Scientist: Which surface of the target does this antibody Fv cover?

Colleague: A patch of helices and loops on the sulfurtransferase-like selenium metabolism protein YedF, from Eubacteriales, where exposed hydrophobic side chains lie among charged ones. All structures and binding changes here are predictions, not measurements.

Scientist: The target sequence is: MKNESDPKLVILISKDAMGDGSKELGRILIKSYLATLVDLPQTPSHLIFVNAGVFLTAKDSAVLEDLKDLEAKGTRILSCGTCINFFELGEPAVGTVSNMQTISGLMASAERLISL

The starting antibody is: VH: QVQLVQSGAEVKKPGASVKLSCKASGYDFDELNLHWVRQAPGQSLEWLGWINQERDFTQYSQKFQDRVTITRDTSARTSYMELSSLRSGDTAVYFCARTGAVSLNNALEYWGKGTLVTVSS VL: DIQMTQSPDSLAVSLGERATINCKSSQSLLFEEEGKDFLAWYQQKPGQPPKVLIYWGSTRESGVPDRFSASGSGTDFTLTISSLQAADVAVYYCHQNHNSTRTFGQGTKVEIK

In silico complex, binder last:
Amino acid sequence: MKNESDPKLVILISKDAMGDGSKELGRILIKSYLATLVDLPQTPSHLIFVNAGVFLTAKDSAVLEDLKDLEAKGTRILSCGTCINFFELGEPAVGTVSNMQTISGLMASAERLISL
Amino acid sequence: QVQLVQSGAEVKKPGASVKLSCKASGYDFDELNLHWVRQAPGQSLEWLGWINQERDFTQYSQKFQDRVTITRDTSARTSYMELSSLRSGDTAVYFCARTGAVSLNNALEYWGKGTLVTVSS
Amino acid sequence: DIQMTQSPDSLAVSLGERATINCKSSQSLLFEEEGKDFLAWYQQKPGQPPKVLIYWGSTRESGVPDRFSASGSGTDFTLTISSLQAADVAVYYCHQNHNSTRTFGQGTKVEIK
């Protein structure tokens, strides 16, 4: 089982869309981005979902298959527990529930952090 | 003040569909989920599902997922619940409900008055 | 689905006496990060929608009289009315919101003896 001891590329996703312009376009873009990550030679070590980003790991999310493919390639997928509770989403359909202490540690120790 | 105004009573025959509405008004709760819950006469409450109106995202009860559809009209601040393939066991009062503001408790603090749906031949 | 079982189904209590309602879930409702339970108690009177009494397992909602109290954690929960009043005649439900599937107990009808 992989763990958090070696965070290399960590991607923090704080919204259920990419960018702040059009919501409709932003939803298309975040799906395209995650699908593209699946096909890259090197996948991120961690994807971390906070705030409205936790909708992306929830049951019936449009990006679940892409996230499952990333998880199958070894990406650790973490969703903020407080955020899940706020939005009433329940158990994520992919990845695991995490807390801010773990998330903060990964962000602070990442070799490279991308924040979306 | 949060108010949930529901559409009027419906009488339907078995096999039909019903579409109920719930109009939300109030300042504090636009990002909170709107839930649908029903209660058959003399029975307990059954949760049907919720919609996050802002994100157009839904979750459904496993029991009802094949027959229930929850939608919204963003400009009208209105949610709709449609139940298809009605049977006599669907006779119930259908409520819409929301959680309170800024609360992590997720208790359903605001309820509509309910809409009676009667299914009879 | 998390099953919620209440006991008893009905309860007759003299005015001023204690009423006790039990609720059991098929899975733990504990939110470990906060040390609180995803459990609420509702009161419902005829012809009305439910009214929340208790949330987080034991926290009284604003405006609810202190004769209502709740205890328990994990899978076993109790609602207590310390001195029953006429206004407390109602059906009481426990409700879990631990996951996306929300479920209510079957209800407990409280009547005056």

Numbering runs sequentially along each chain, and residues not marked heavy or light belong to the target. What does the opening trial, heavy F57M + light R102Y, do?

Colleague: Heavy F57 rests on F55 and L89, and light R102 forms a salt bridge with E88. Computed binding is essentially unchanged. Methionine keeps only F55, while tyrosine hydrogen-bonds to E88, suggesting that a neutral donor can serve there. The starting design remains the incumbent.

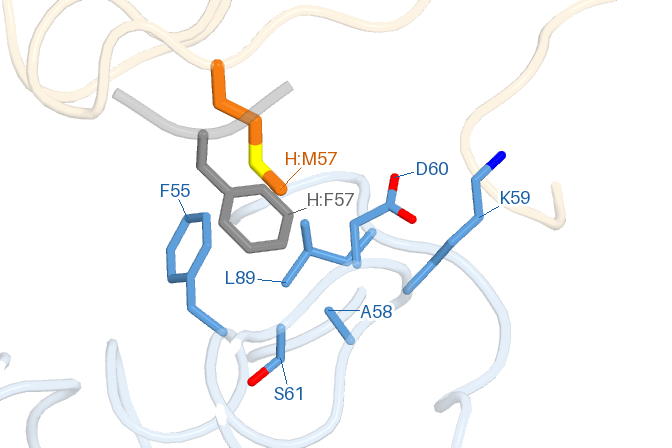
Heavy F57M near F55 and L89, with the old side chain gray, the new one orange and target residues blue. Throughout, dashed lines are the polar contacts of just the one model drawn; only those that persist from model to model count as bonds in the text.

Scientist: What about heavy L32F + light F31I + light S100G?

Colleague: Heavy L32 grazes F86, light F31 brushes G81 and N85, and light S100 skims E88 through G90. Predicted binding holds level, so none is kept. The replacements barely engage the target. Heavy E54 gains a salt bridge with R27, perhaps offsetting heavy N33's lost hold on E88.

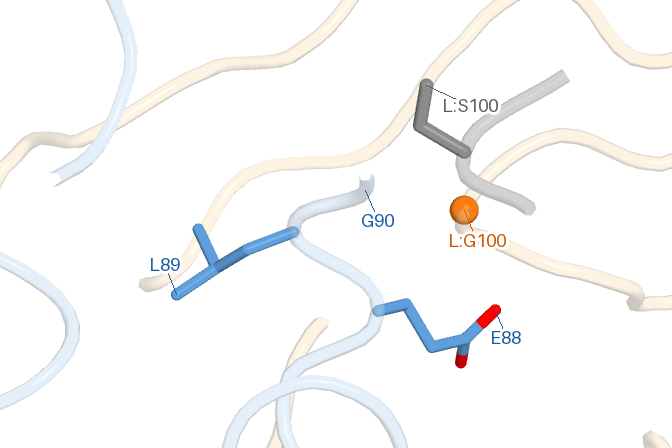
Light S100G beside E88, L89 and G90, with the old binder overlaid on the new pose.

Scientist: And heavy W50S + heavy L104M?

Colleague: Heavy W50 lies against E88 and L89. Heavy L104 touches F86 and hydrogen-bonds through its backbone to N85. Computed binding hardly moves, and the incumbent stays. Methionine preserves leucine's contacts. Serine loses tryptophan's, but a new hydrogen bond from heavy Q59 to E88's backbone may compensate.

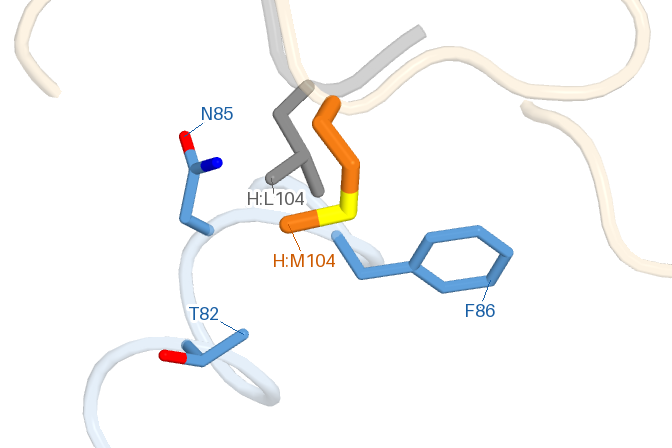
Heavy L104M beside T82, N85 and F86.

Scientist: How does heavy T58Y + heavy L104I fare?

Colleague: Heavy T58 has no lasting target contact, while heavy L104 meets N85 and F86. This is a poorer predicted binder. Isoleucine keeps those partners and tyrosine finds none, so the contacts leave the decline unexplained.

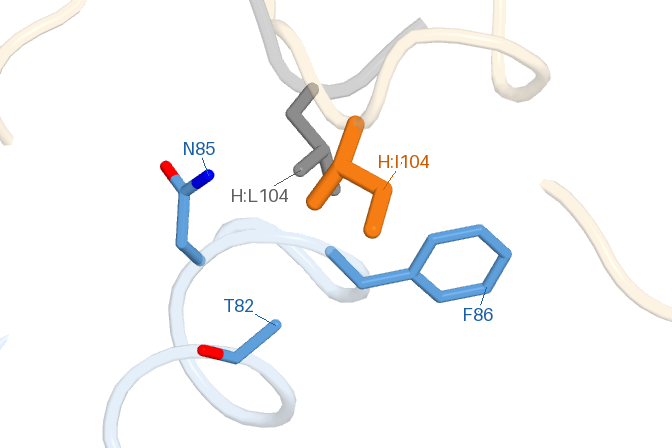
Heavy L104I near T82, N85 and F86.

Scientist: What happens with heavy N106V + light S100N?

Colleague: Heavy N106 hydrogen-bonds to N85's side chain and backbone and touches E88; light S100 only skims the neighboring loop. Computed binding goes down. The new asparagine reaches L89, but valine loses contact and heavy L104's bond to N85 disappears. Leaving N85 without these polar partners is a plausible cost.

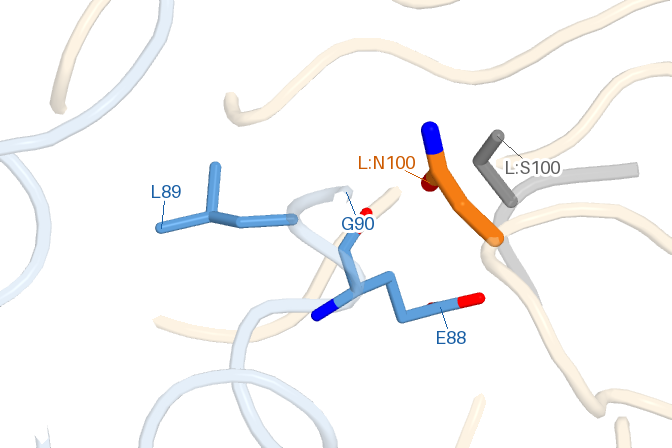
Light S100N near E88, L89 and G90, with the old binder superimposed on the new pose.

Scientist: Next is heavy L32Y + heavy T58P.

Colleague: Heavy L32 just reaches F86, and heavy T58 sits off the target. Predicted binding falls sharply, and no reliable pose emerges. Proline might distort the backbone next to heavy F57, but the tyrosine could also be responsible.

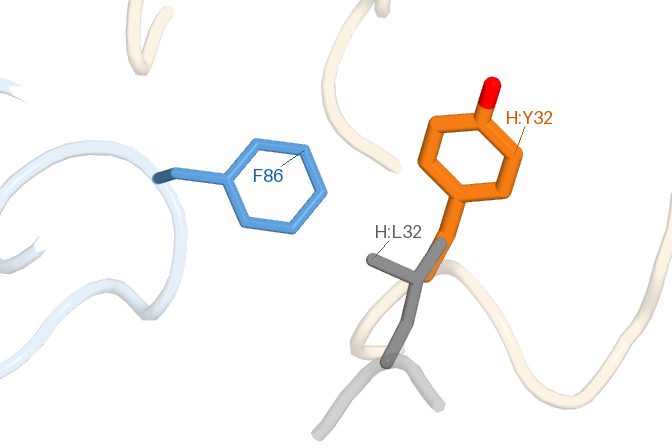
Heavy L32Y and the target's F86.

Scientist: What of heavy N33S + heavy R55M + light R102K?

Colleague: Heavy N33 hydrogen-bonds to E88 and F87's backbone. Heavy R55 pairs with D16 and leans on F55, and light R102 pairs with E88. The result is a far poorer predicted binder, with no trustworthy placement. Disturbing two partners of E88 together may be too much.

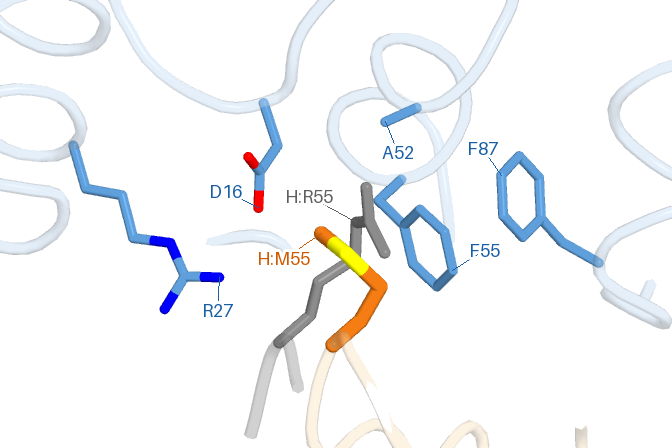
Heavy R55M among D16, R27, A52, F55 and F87.

Scientist: And heavy N33G + heavy R55K?

Colleague: These replace the same asparagine at F87 and E88, and the arginine at D16 and F55. Computed binding drops steeply, leaving the pose uncertain. Lysine retains the charge, whereas glycine has no side chain to hydrogen-bond with, which casts suspicion on losing heavy N33.

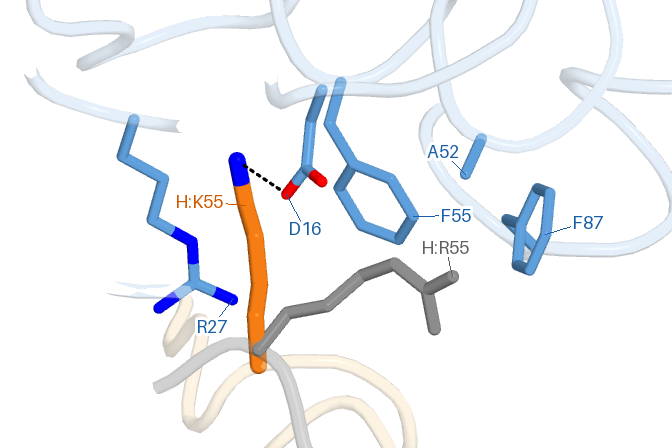
Heavy R55K with D16, R27, A52, F55 and F87.

Scientist: What does heavy R55Y + heavy L104R + light E33H give?

Colleague: Heavy R55 contacts D16 and F55, heavy L104 meets N85 and F86, and light E33 touches N99. Computed binding goes up, making this the incumbent. Tyrosine nestles against A52, F55 and F87, with a backbone hydrogen bond to R27. Histidine lies on V97 and S98, arginine makes no stable contact, and heavy T99 now hydrogen-bonds to E88. Covering the hydrophobic patch may outweigh the lost D16 salt bridge, though no substitution is isolated.

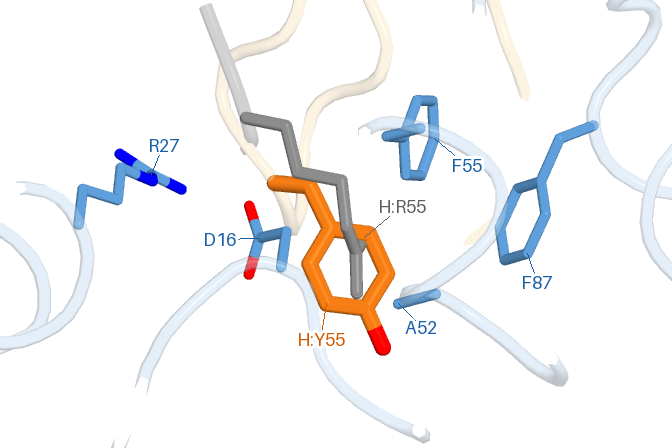
Heavy R55Y amid D16, R27, A52, F55 and F87.

Scientist: From there, what about heavy E31Y + heavy N33H + light S100E?

Colleague: Heavy E31 grazes F86, heavy N33 holds F87 and E88, and light S100 now shares a backbone hydrogen bond with L89. It is a much poorer predicted binder. Tyrosine reaches D16, F55 and F87, histidine bonds to the F87 and E88 backbones, and glutamate pairs with K59. However, the pose shifts, pulling heavy W50 off L89 and heavy N52 off F55, so the new contacts may come at the expense of overall fit.

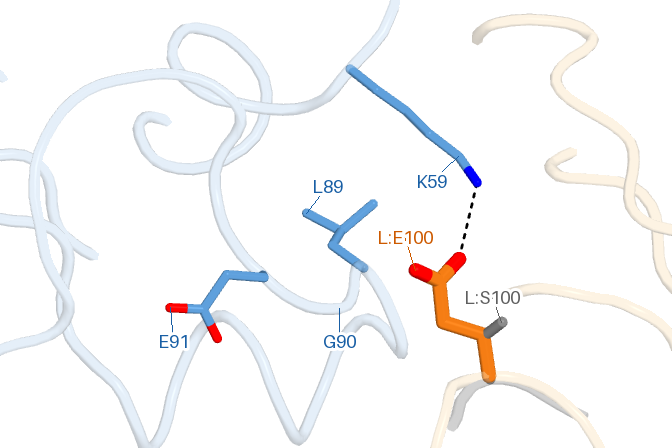
Light S100E near K59, L89 and E91, with the old binder laid over the new pose.

Scientist: And heavy H35Y + light H33V?

Colleague: Heavy H35 hydrogen-bonds to E88, and light H33 covers V97 and S98. Predicted binding weakens. Tyrosine still bonds to E88, but light R102's salt bridge there is lost, possibly through crowding. Valine retains only V97.

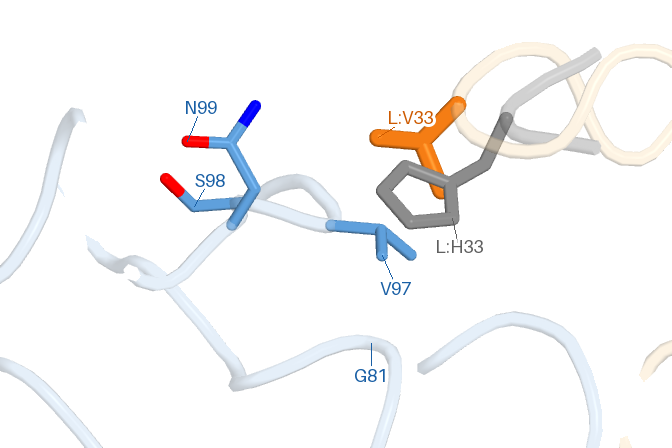
Light H33V beside V97, S98 and N99.

Scientist: How about light E34L + light N97A?

Colleague: Light E34 barely reaches N85, and light N97 brushes G90. The pair makes a better predicted binder and becomes the incumbent. Leucine settles against N85, while alanine stays clear of the target. Heavy F57 gains A58, heavy Q59 rests on K59, and heavy R104's backbone bonds to N85. An uncharged side chain may be easier to bury beside N85, although either substitution could contribute.

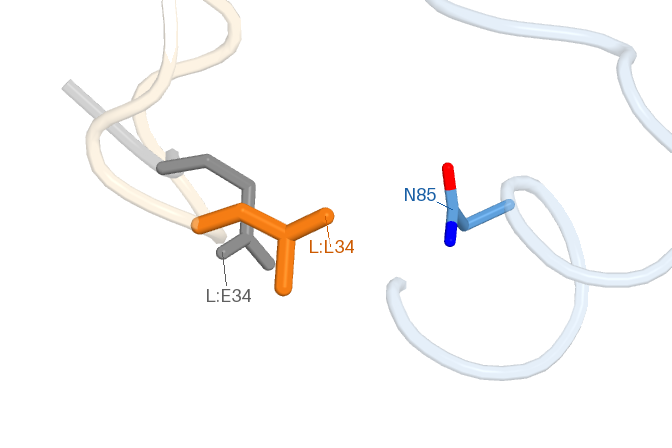
Light E34L next to N85.

Scientist: What follows from heavy E54D + heavy F57L?

Colleague: Heavy E54 forms a salt bridge with K23, and heavy F57 covers F55 and A58. Computed binding goes down a long way. Aspartate makes only a backbone hydrogen bond to K23, leucine trades A58 for R27, and heavy Q59 loses K59. Both replacements may be too short to preserve the arrangement.

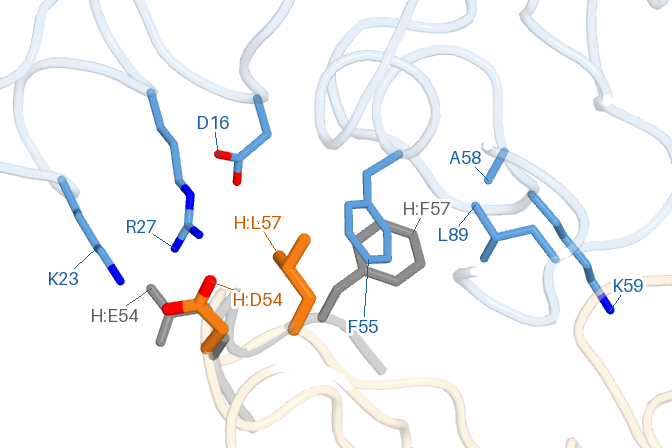
Heavy F57L and heavy E54D near K23, R27, F55 and A58.

Scientist: And heavy Q59E + light F31W?

Colleague: Heavy Q59 touches K59 and hydrogen-bonds to its backbone; light F31 now sits on I84, E91 and V97. This gives a poorer predicted binder. Tryptophan exchanges E91 for G81 and N85, and heavy R104 loses hydrogen bonds to N85 and F86. Glutamate gives up K59 and lies near D60, where repulsion probably hurts.

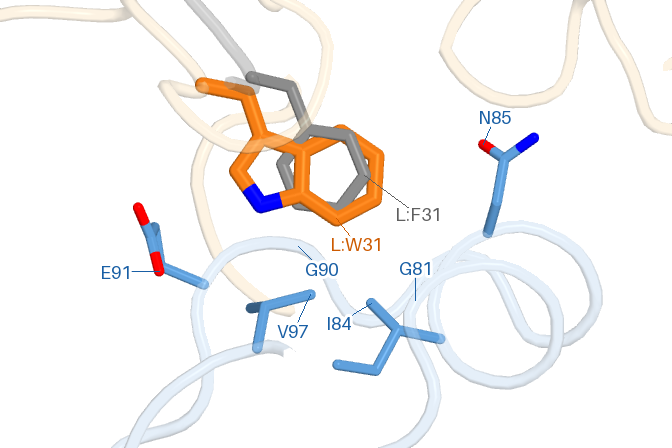
Light F31W among G81, I84, N85, E91 and V97.

Scientist: What does heavy N52G + light F38Y do?

Colleague: Heavy N52 rests on F55, and light F38 now just grazes N85. Predicted binding plunges, with no dependable pose. Glycine might loosen the loop covering F55, or the added hydroxyl might fit badly.

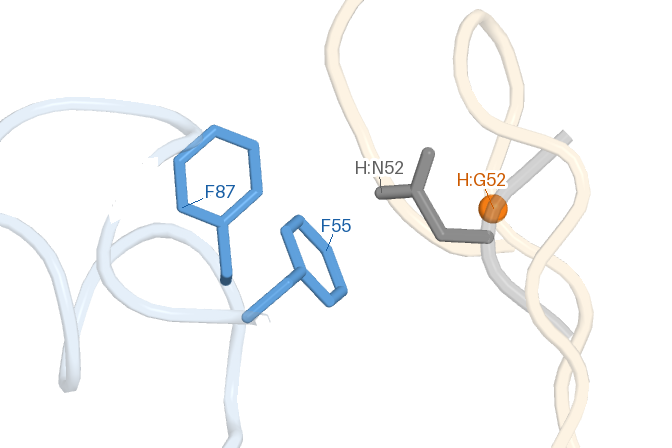
Heavy N52G beside F55 and F87.

Scientist: And heavy N33T + heavy T99N + light S100V?

Colleague: Heavy N33 bonds to F87's backbone, heavy T99 to E88, and light S100 to L89's backbone. Computed binding falls heavily, and the complex cannot be placed with confidence. Altering three neighbors of one short target segment likely spoils their fit.

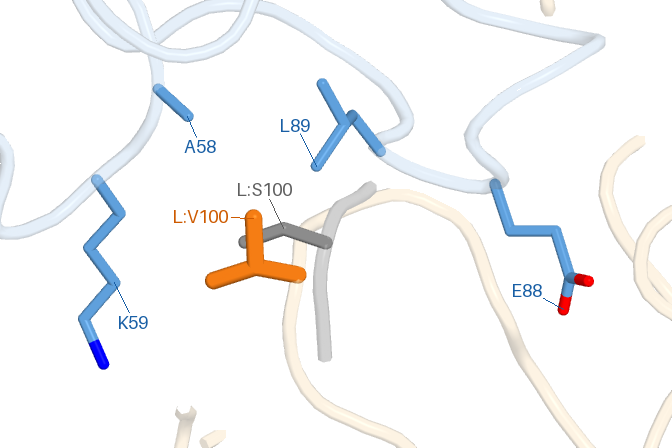
Light S100V near A58, K59, E88 and L89.

Scientist: Which design comes out best?

Colleague: The one carrying heavy R55Y + heavy L104R + light E33H + light E34L + light N97A. It is a far better predicted binder than the start, with a moderately confident interface. Its sequence is: VH: QVQLVQSGAEVKKPGASVKLSCKASGYDFDELNLHWVRQAPGQSLEWLGWINQEYDFTQYSQKFQDRVTITRDTSARTSYMELSSLRSGDTAVYFCARTGAVSRNNALEYWGKGTLVTVSS VL: DIQMTQSPDSLAVSLGERATINCKSSQSLLFEHLGKDFLAWYQQKPGQPPKVLIYWGSTRESGVPDRFSASGSGTDFTLTISSLQAADVAVYYCHQAHNSTRTFGQGTKVEIK

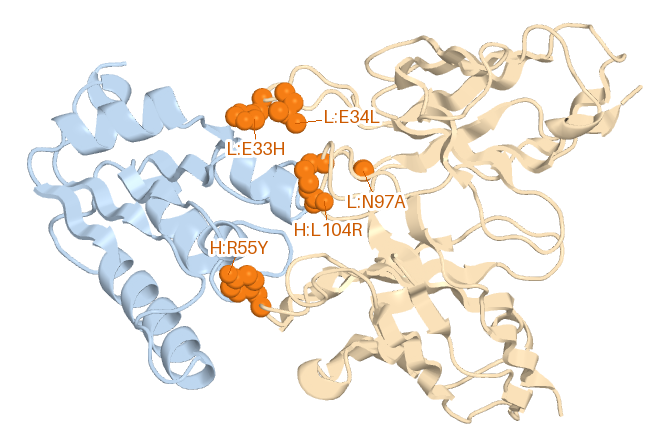
The final complex, with the target pale blue, the binder pale orange and side chains that differ from the start as orange spheres.

Scientist: So what does this target want from a binder?

Colleague: The predictions favor surrounding E88 with hydrogen-bond donors and positive charge: heavy H35, heavy T99, light R102 and heavy R104, which forms a salt bridge with it in the final design. They favor heavy N33 at F87's backbone, since every trial replacing it lowers computed binding greatly, though always alongside other substitutions.

They also favor aromatic cover for F55 from heavy Y55 and heavy F57, with heavy N52 alongside, and a long acidic side chain at heavy 54 to reach K23. Light F31 and light H33 supply rings around V97, and light L34 offers a nonpolar surface to N85.

They argue against an acid at heavy 59 near D60, extra bulk at heavy 35, and proline or glycine in the heavy segment facing F55, with the caution that none of these is tested alone.